The target was a Tai4 family T6SS amidase immunity protein from Vibrionaceae.

Target sequence: MEIRRLVGSIGITLCSLSATASPLSTQSDEQLFKNFALASCIATYYKGSDVAKDAITAMQGYREFSELPLESFFEVSYLLEKDDMASYKSKNGSIIELAYCVDFSNSDGVKKLYAKAKSEL

Starting minibinder sequence: NRKEEAFALIRIAVRLIARGSTDFERIRRLLRRILRLYPGNEEIASLVREILELVDELEEEHHHHHHYMEIVNEIADVIQELLFSLLTAPQTS

A model of the two together, with the target as the first chain:
């Protein structure tokens, strides 16, 4: 008549997972998509720079941490091809790529692409 | 123009790959068309050839599902680089 059940709680491995929570794993799909759009623009217009190389690596992360369909991320690249950057010239006529890329990531075009991608889940 | 045609070809190829198509020859034909649109552009040609090699690997692995998605992600990465090169390429060959 000695039935002792030792109930050991082994929650240690879950604590290890919380220590690996990168900023990407805590971002919403909407934030990941906007950040993908920004990185895409930077990779395009800063091509050949170290920041463009970092942007390409960041795009891979933003896509891979997202639940959105793969095709949806390519729609950002297709939108970028059609978009008109000429309106972002300074008074001296030079293009302000950073201002354009920030505005592109917040654009109605990118918002509509996200809404479409979300609807296809 | 040739950039618009290249983007259209890539859009179709991406759709086929993303949806798990086994028509690998169709995917190859779409990608090889880009080489003909950009004769003499070694940056674009190098990226297209790398994608074609990954499509060969994708075909070999389509019966081994746990590696298939790794190859799809690699193809996606190289296609993204190809799109960047197309966006910045001169409009003349």
């Amino acid at each position: 008549m000695e039935i002792r059940r030792l109930v050991g709680s082994i929650g240690i491995t879950l604590c290890s997972l919380s220590a690996t929570a990168s900023p990407l794993s805590t971002q919403s799909d909407e934030q990941l998509f906007k950040n993908f759009a920004l990185a895409s623009c930077i990779a395009t217009y800063y091509k050949g720079s170290d920041v463009a190389k970092d942007a390409i690596t960041a795009m891979q992360g933003y896509r891979e941490f997202s639940e959105l369909p793969l095709e949806s991320f390519f729609e950002v690249s297709y939108l970028l091809e059609k978009d008109d950057m000429a309106s972002y010239k300074s008074k001296n006529g030079s293009i302000i790529e950073l201002a354009y890329c920030v505005d592109f990531s917040n654009s109605d075009g990118v918002k509509k692409l996200y809404a479409k991608a979300k609807s296809e889940l | 123009n040739r950039k618009e045609e290249a983007f259209a070809l890539i859009r179709i190829a991406v759709r086929l790959i993303a949806r798990g198509s086994t028509d690998f020859e169709r995917i190859r034909r779409l990608l090889r068309r880009i080489l003909r649109l950009y004769p003499g552009n070694e940056e674009i040609a190098s990226l297209v050839r790398e994608i074609l090699e990954l499509v060969d690997e994708l075909e070999e692995e389509h019966h081994h599902h746990h590696h298939y998605m790794e190859i799809v992600n690699e193809i996606a990465d190289v296609i993204q680089e190809l799109l960047f090169s197309l966006l910045t390429a001169p409009q003349t060959s």

All structures and binding changes described here came from a model's predictions for each variant, and none was measured.

## Step 1: position 35

With arginine in place of Leu35 in the binder's second helix, the modelled interface was essentially unchanged. Neither side chain made steady contact with the target, which probably explains why so different a residue mattered so little. The starting design remained the baseline.

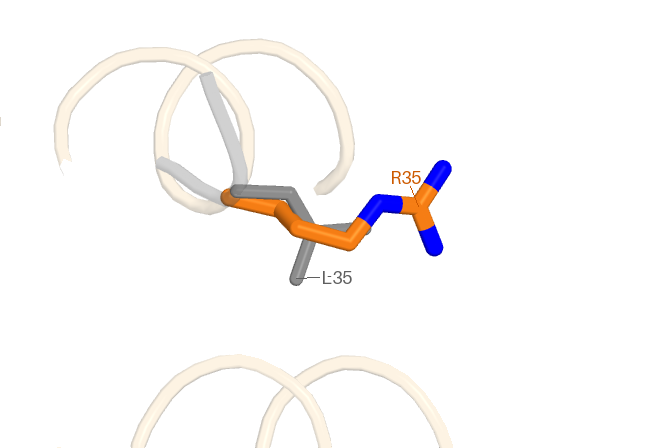
Arginine in place of binder Leu35, with the old side chain gray and the new one orange; target residues, blue in close-ups, are too distant to appear. In every panel, a dashed line is a polar contact in that particular model; the text follows the consensus of the predictions, so the two can differ.

## Step 2: position 4

Glutamine in place of Glu4, in the first helix, made no appreciable difference to the modelled interface. The glutamate had lain near the like-charged Glu81 of the target, whereas the neutral glutamine only grazed it. Any repulsion removed was apparently minor, and the mutation was not kept.

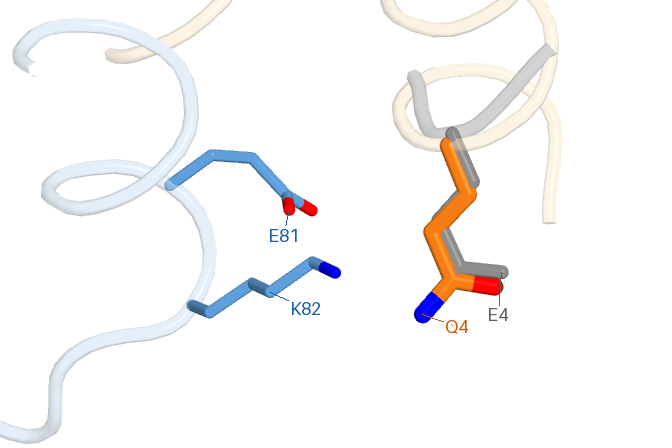
Glutamine in place of binder Glu4, beside target Glu81 and Lys82.

## Step 3: position 11

The modelled interface held steady with lysine in place of Arg11, also in the first helix. Arginine had formed a salt bridge with target Glu75 and rested against Tyr78. Lysine retained the Tyr78 contact but lost the bridge and sat near the target's positive Lys82. The bridge thus seemed dispensable when a long, flexible cation remained. The baseline kept arginine.

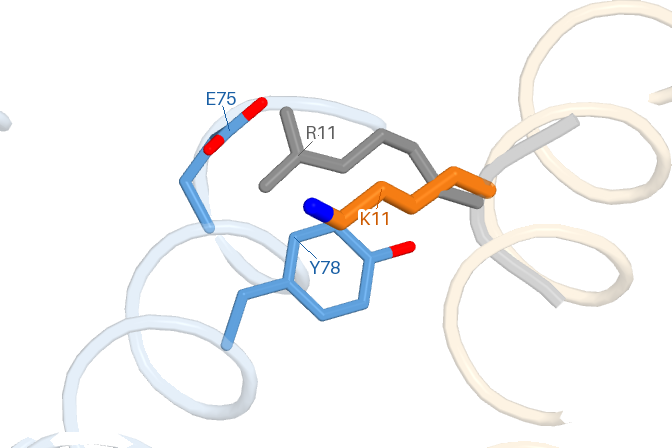
Lysine in place of binder Arg11, with target Glu75 and Tyr78.

## Step 4: position 73

Glutamine in place of Asn73, in the fourth helix, left the modelled interface about where it was. Asparagine had only brushed target Arg63 and Glu64, and the longer amide reached Arg63 with a hydrogen bond. That bond brought no evident gain, perhaps because water competes well for such groups, and the mutation was set aside.

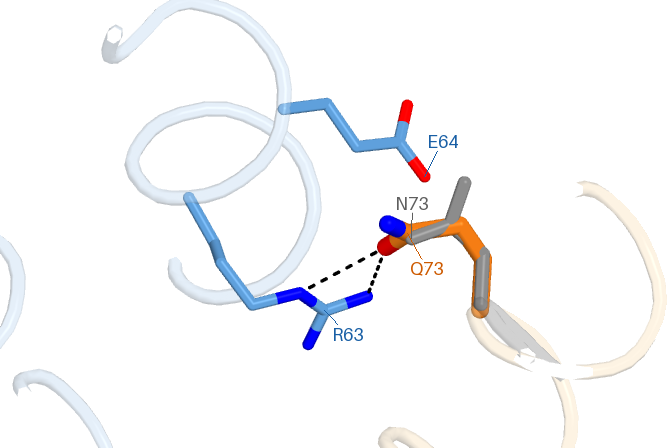
Glutamine in place of binder Asn73, near target Arg63 and Glu64.

## Step 5: position 15

With tyrosine in place of Arg15, the modelled interface deteriorated. From the first helix, arginine had both lain against target Glu71 and paired with its charge, while tyrosine scarcely reached it. Elsewhere, binder Lys3 gained a salt bridge to target Glu81, and binder Leu87 lost contact with target Leu80. A neutral ring was probably a poorer partner for the acidic Glu71, and arginine was retained.

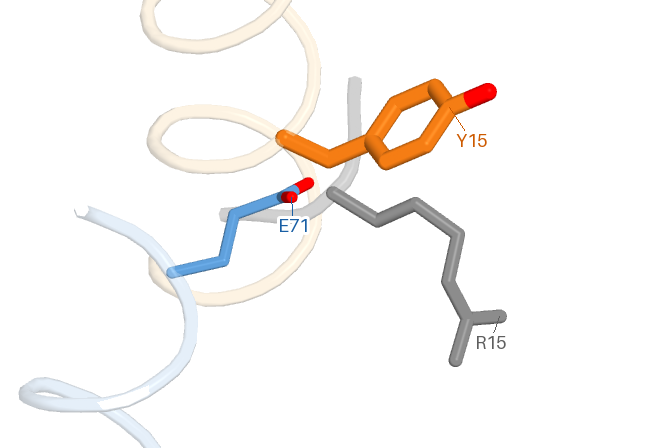
Tyrosine in place of binder Arg15, next to target Glu71.

## Step 6: position 76

Valine in place of Ala76, in the fourth helix, caused the modelled interface to deteriorate. Alanine had rested on target Phe74, and valine additionally reached Arg63 and Leu70, but binder Gln80 lost its contact with target Met59. The branched side chain may have crowded a close-fitting spot, and valine also suits helices less well than alanine does. The baseline did not change.

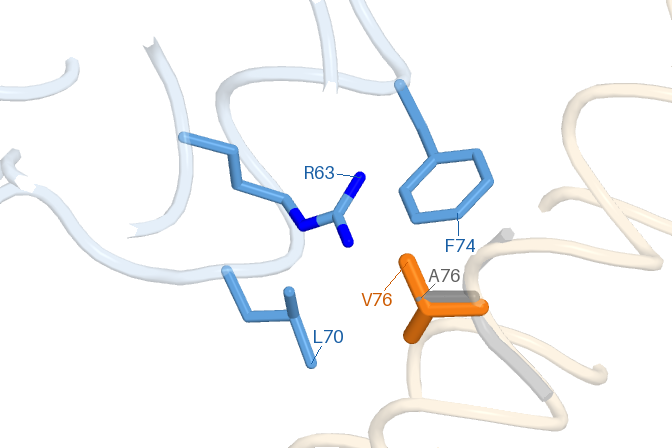
Valine in place of binder Ala76, among target Arg63, Leu70 and Phe74.

## Step 7: position 11

Phenylalanine in place of Arg11 made the modelled interface deteriorate sharply. The ring lay against target Phe74 and Glu75, giving up arginine's salt bridge to Glu75 and its contact with Tyr78. Binder Ala76 gained contact with target Arg63, but binder Ala18, Leu83 and Leu87 parted from target Glu71, Tyr78 and Leu80, respectively.

Because lysine had lost the same bridge without penalty, the likelier cause was a rigid, uncharged ring disturbing the fit of both helices. The mutation was discarded.

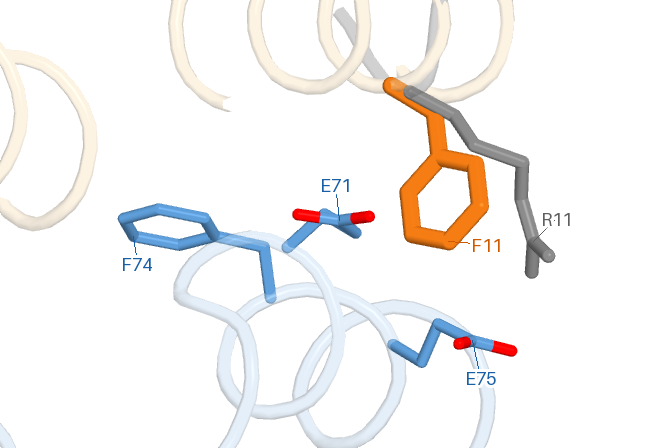
Phenylalanine in place of binder Arg11, with the old binder laid onto the new pose beside target Glu71, Phe74 and Glu75.

## Step 8: position 87

With histidine in place of Leu87, late in the fourth helix, the modelled interface improved. Leucine had touched target Thr44, Leu80 and Glu81, and histidine kept the contacts with Thr44 and Glu81. Binder Lys3 gained a salt bridge to target Glu81, and binder Glu4 no longer lay close to that acid. Less favorably, binder Arg11 approached target Lys82 and binder Gln80 left target Phe74.

A polar side chain may have suited the threonine and glutamate better than leucine did. This variant became the baseline.

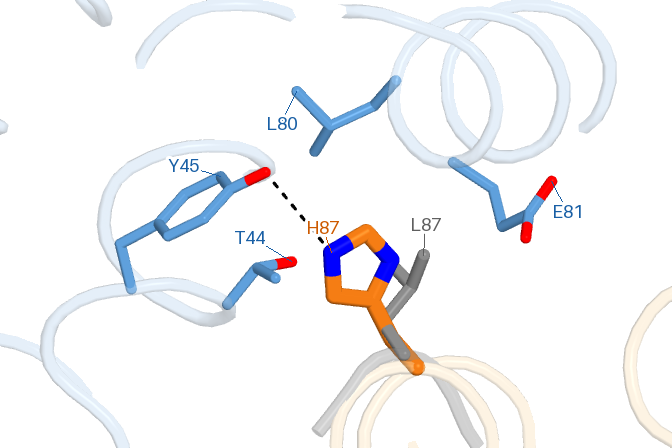
Histidine in place of binder Leu87, with target Thr44, Tyr45, Leu80 and Glu81.

## Step 9: position 7

Leucine in place of Phe7, in the first helix, had little effect on the modelled interface. Phenylalanine had covered target Tyr78 and Glu81, while leucine reached only Glu81. Binder His87 picked up target Tyr45, and binder Arg15 stopped packing against target Glu71. The aromatic contact with Tyr78 appeared inessential, although the baseline kept phenylalanine.

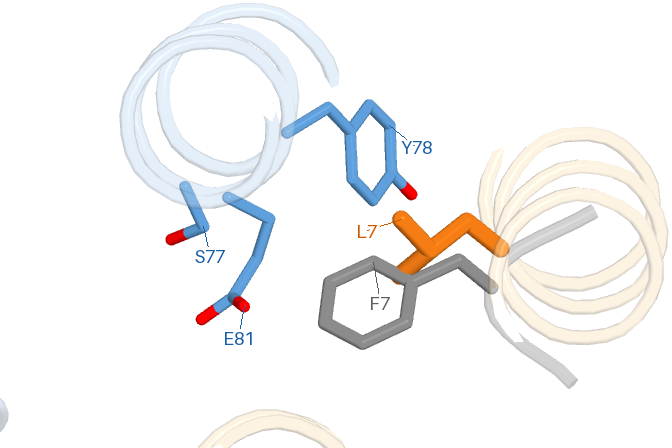
Leucine in place of binder Phe7, near target Ser77, Tyr78 and Glu81.

## Step 10: position 85

The modelled interface neither improved nor deteriorated with alanine in place of Ser85, in the fourth helix. Serine had only skimmed target Lys47, and alanine had no lasting contact. Binder His87 also slipped away from target Glu81. Position 85 seemed peripheral, and the mutation was not adopted.

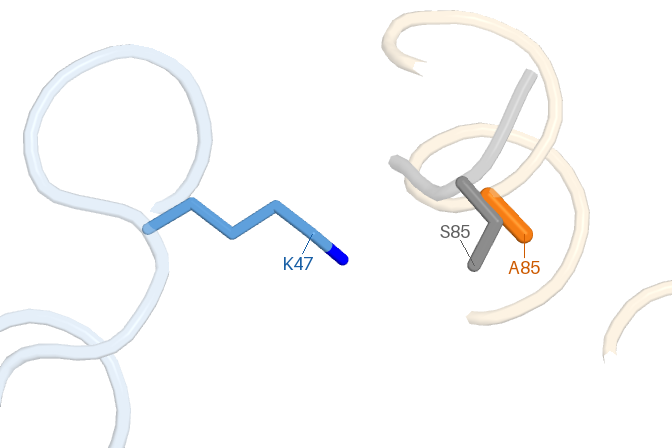
Alanine in place of binder Ser85, near target Lys47.

## Step 11: position 43

Aspartate in place of Glu43, in the third helix, left the modelled interface much the same. Glutamate had formed a salt bridge with Lys47 in a target loop, which the shorter acid did not maintain. Binder Arg11 meanwhile moved away from target Lys82. The lost bridge probably contributed little, and the baseline stood.

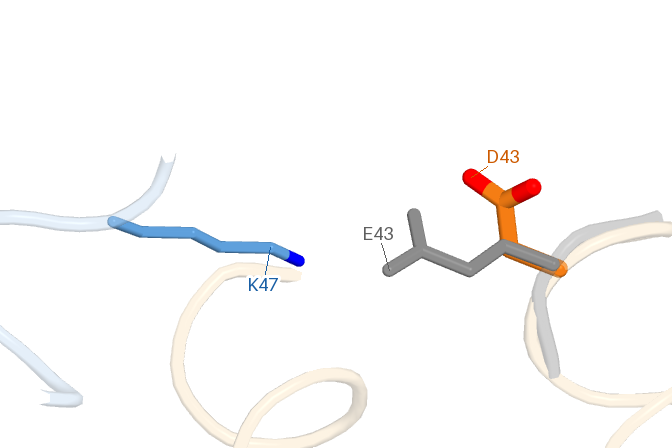
Aspartate in place of binder Glu43, with target Lys47.

## Step 12: position 73

With valine in place of Asn73, the modelled interface showed no real change. Valine made only glancing contact with target Arg63, much as asparagine had with Arg63 and Glu64, and binder Asp77 no longer sat near the like-charged target Glu64. Together with the glutamine result, this suggested a tolerant position. Asparagine stayed.

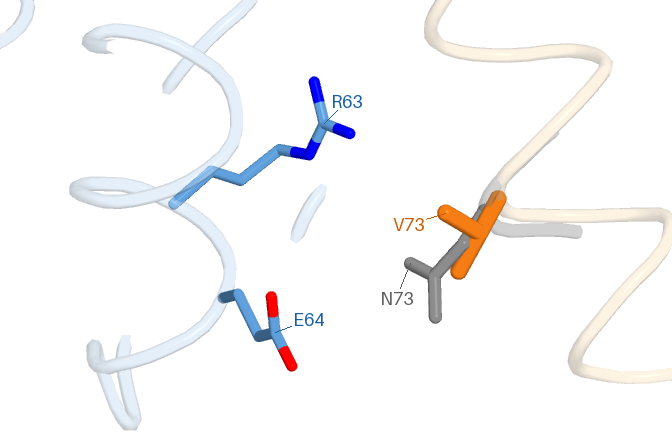
Valine in place of binder Asn73, near target Arg63 and Glu64.

## Step 13: position 7

Methionine in place of Phe7 yielded a modelled interface comparable to the baseline's. The flexible chain preserved the contacts with target Tyr78 and Glu81, and binder His87 again gained target Tyr45. Several sizeable nonpolar residues thus appeared interchangeable here, and the mutation was not carried forward.

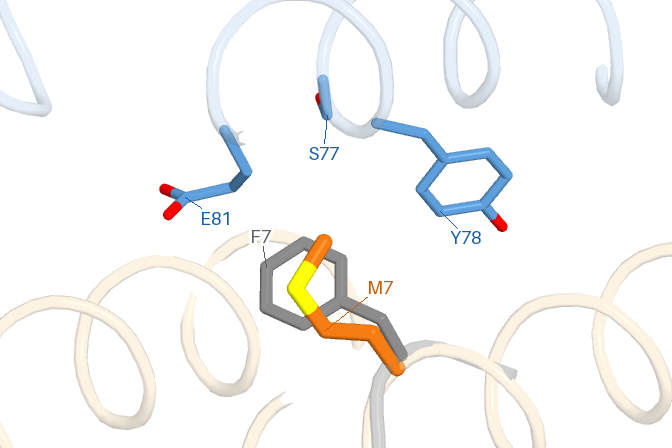
Methionine in place of binder Phe7, near target Ser77, Tyr78 and Glu81.

## Step 14: position 83

With lysine in place of Leu83, in the fourth helix, the modelled interface deteriorated severely. Leucine had nestled against the rings of target Phe74 and Tyr78. The variant could not be placed reliably on the target, so its contacts were unknown. Forcing a charge against this hydrophobic surface was a plausible cause, and leucine was retained.

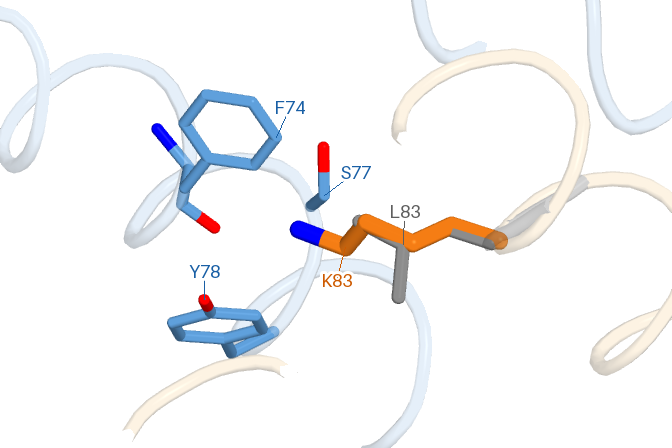
Lysine in place of binder Leu83, with the variant laid onto the earlier design's pose beside target Phe74, Ser77 and Tyr78.

## Step 15: position 87

Threonine in place of His87 kept the modelled interface at about the same level. Histidine had pressed against target Thr44 and Glu81, whereas threonine touched them only lightly. Since both polar residues served similarly, the earlier gain may have owed more to replacing leucine than to any particular histidine contact. The baseline kept histidine.

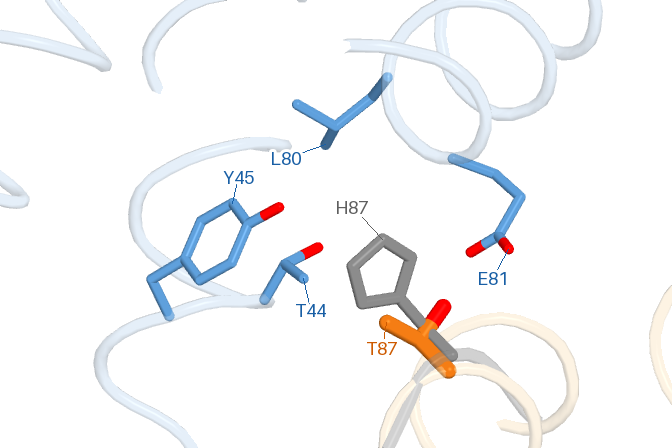
Threonine in place of binder His87, with target Thr44, Tyr45, Leu80 and Glu81.

## Step 16: position 84

Valine in place of Phe84, in the fourth helix, improved the modelled interface. Phenylalanine had spanned target Ala43, Thr44, Ile56 and Met59, while valine touched only Ala43. However, binder Gln80 now packed against target Phe36 and Phe74, and binder Asn73 formed a backbone hydrogen bond with target Arg63. Binder Arg11 and Asp77 escaped their like-charged target neighbors, Lys82 and Glu64, although binder Val14 lost contact with target Glu71.

The large ring may have kept the helix from settling against the target. This variant, carrying His87 and Val84, became the baseline.

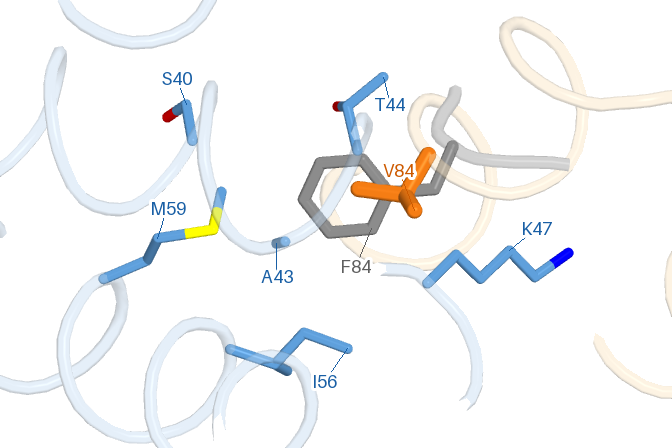
Valine in place of binder Phe84, among target Ser40, Ala43, Thr44, Lys47, Ile56 and Met59.

## Step 17: position 83

The modelled interface deteriorated markedly with glutamate in place of Leu83. Glutamate retained leucine's contact with target Phe74 and hydrogen-bonded to Ser77, but lost Tyr78. Among other shifts, binder Lys3 lost its salt bridge to target Glu81, and binder Asp77 again approached target Glu64. Charges of both signs had now fared badly here, suggesting that the aromatic patch needed a nonpolar partner. The mutation was rejected.

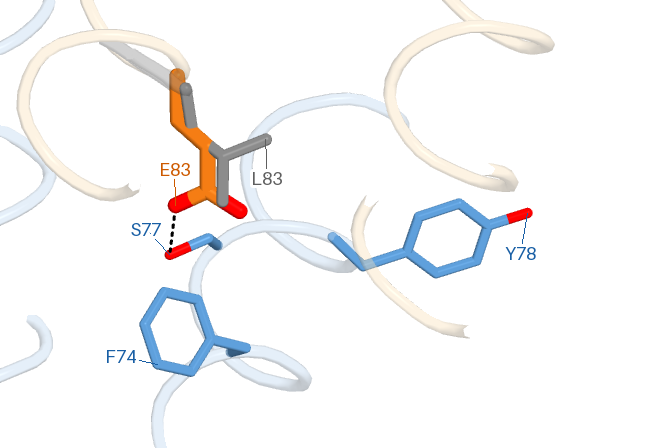
Glutamate in place of binder Leu83, with target Phe74, Ser77 and Tyr78.

## Step 18: position 77

Alanine in place of Asp77, in the fourth helix, produced no notable shift in the modelled interface. Aspartate had rested on target Gln60 and formed a salt bridge with Arg63, while alanine hardly met either. Binder Asn73 traded its backbone bond with target Arg63 for contact with Glu64, binder Gln80 hydrogen-bonded to target Ser77, and binder Glu81 reached target Ile56. These gains may have offset the lost bridge. The baseline was unchanged.

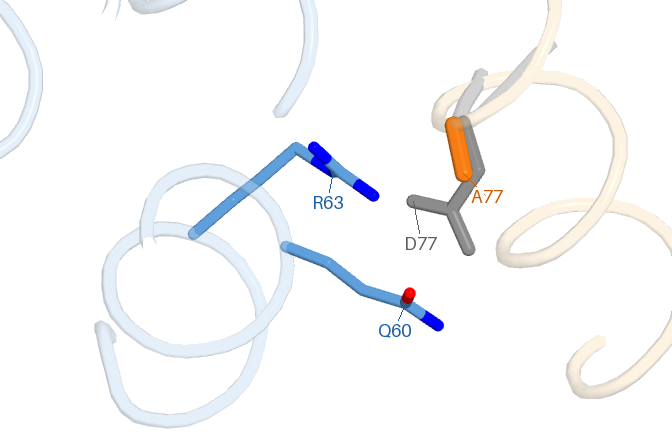
Alanine in place of binder Asp77, near target Gln60 and Arg63.

## Step 19: position 80

With phenylalanine in place of Gln80, in the fourth helix, the modelled interface improved. Glutamine had contacted target Phe36 and Phe74. The ring kept both and extended to Met59, Arg63 and Phe73. It probably filled this largely aromatic, nonpolar pocket better than a polar amide could, and the mutation was kept.

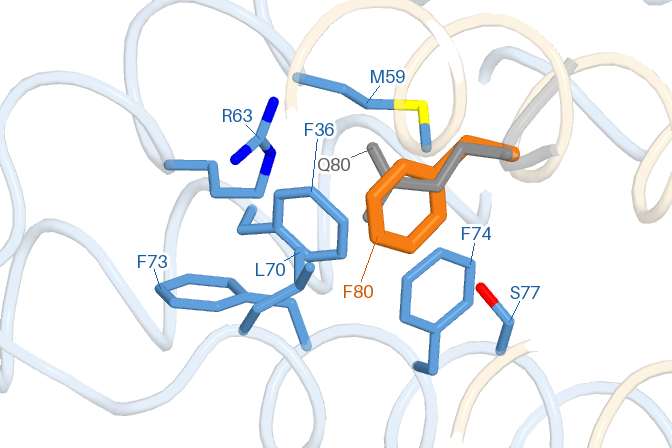
Phenylalanine in place of binder Gln80, among target Phe36, Met59, Arg63, Leu70, Phe73, Phe74 and Ser77.

## The final design and the target's preferences

The best design carried Phe80, Val84 and His87. Its modelled interface was greatly improved over the start and was predicted with confidence.

Final sequence: NRKEEAFALIRIAVRLIARGSTDFERIRRLLRRILRLYPGNEEIASLVREILELVDELEEEHHHHHHYMEIVNEIADVIFELLVSLHTAPQTS

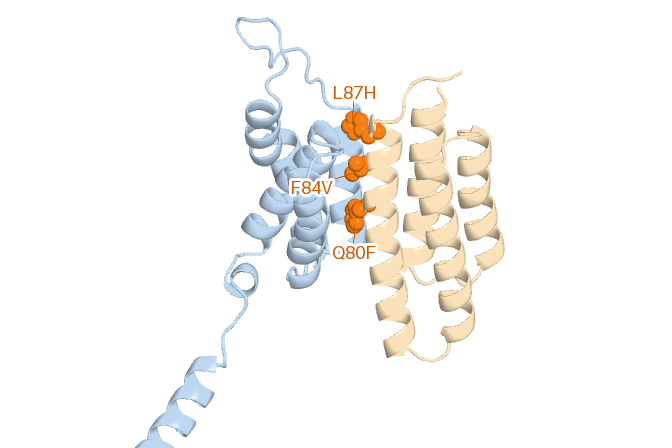
The whole final complex, with the target pale blue, the binder pale orange and the side chains that differ from the start as orange spheres.

The predictions favored a nonpolar core centered on target Phe74, contacted by binder Val14, Ala76, Ile79, Phe80 and Leu83. An aromatic ring at binder position 80 suited the pocket lined by target Phe36, Met59, Phe73 and Phe74, and leucine at 83 suited target Phe74 and Tyr78. Smaller residues were preferred on either side, with alanine over valine at 76 and valine over phenylalanine at 84. At 87, histidine outperformed leucine, and threonine did about as well as histidine.

Along the binder's first helix, the predictions favored flexible, positive side chains facing the target's acids: arginine or lysine at 11, and arginine over tyrosine at 15, although Arg15 had no steady contact in the final model. Binder Lys3 and Arg19 paired with target Glu81 and Glu71, but were never varied. Position 7 accepted several large nonpolar residues, and the mutations tried at 4, 35, 43, 73, 77 and 85 mattered little.

The changes to avoid, according to the predictions, were a charge at binder position 83, an aromatic ring at 11 or 15, and extra bulk at 76 or 84. Added contacts did not reliably help, and side chains that matched the shape and polarity of their site fared best.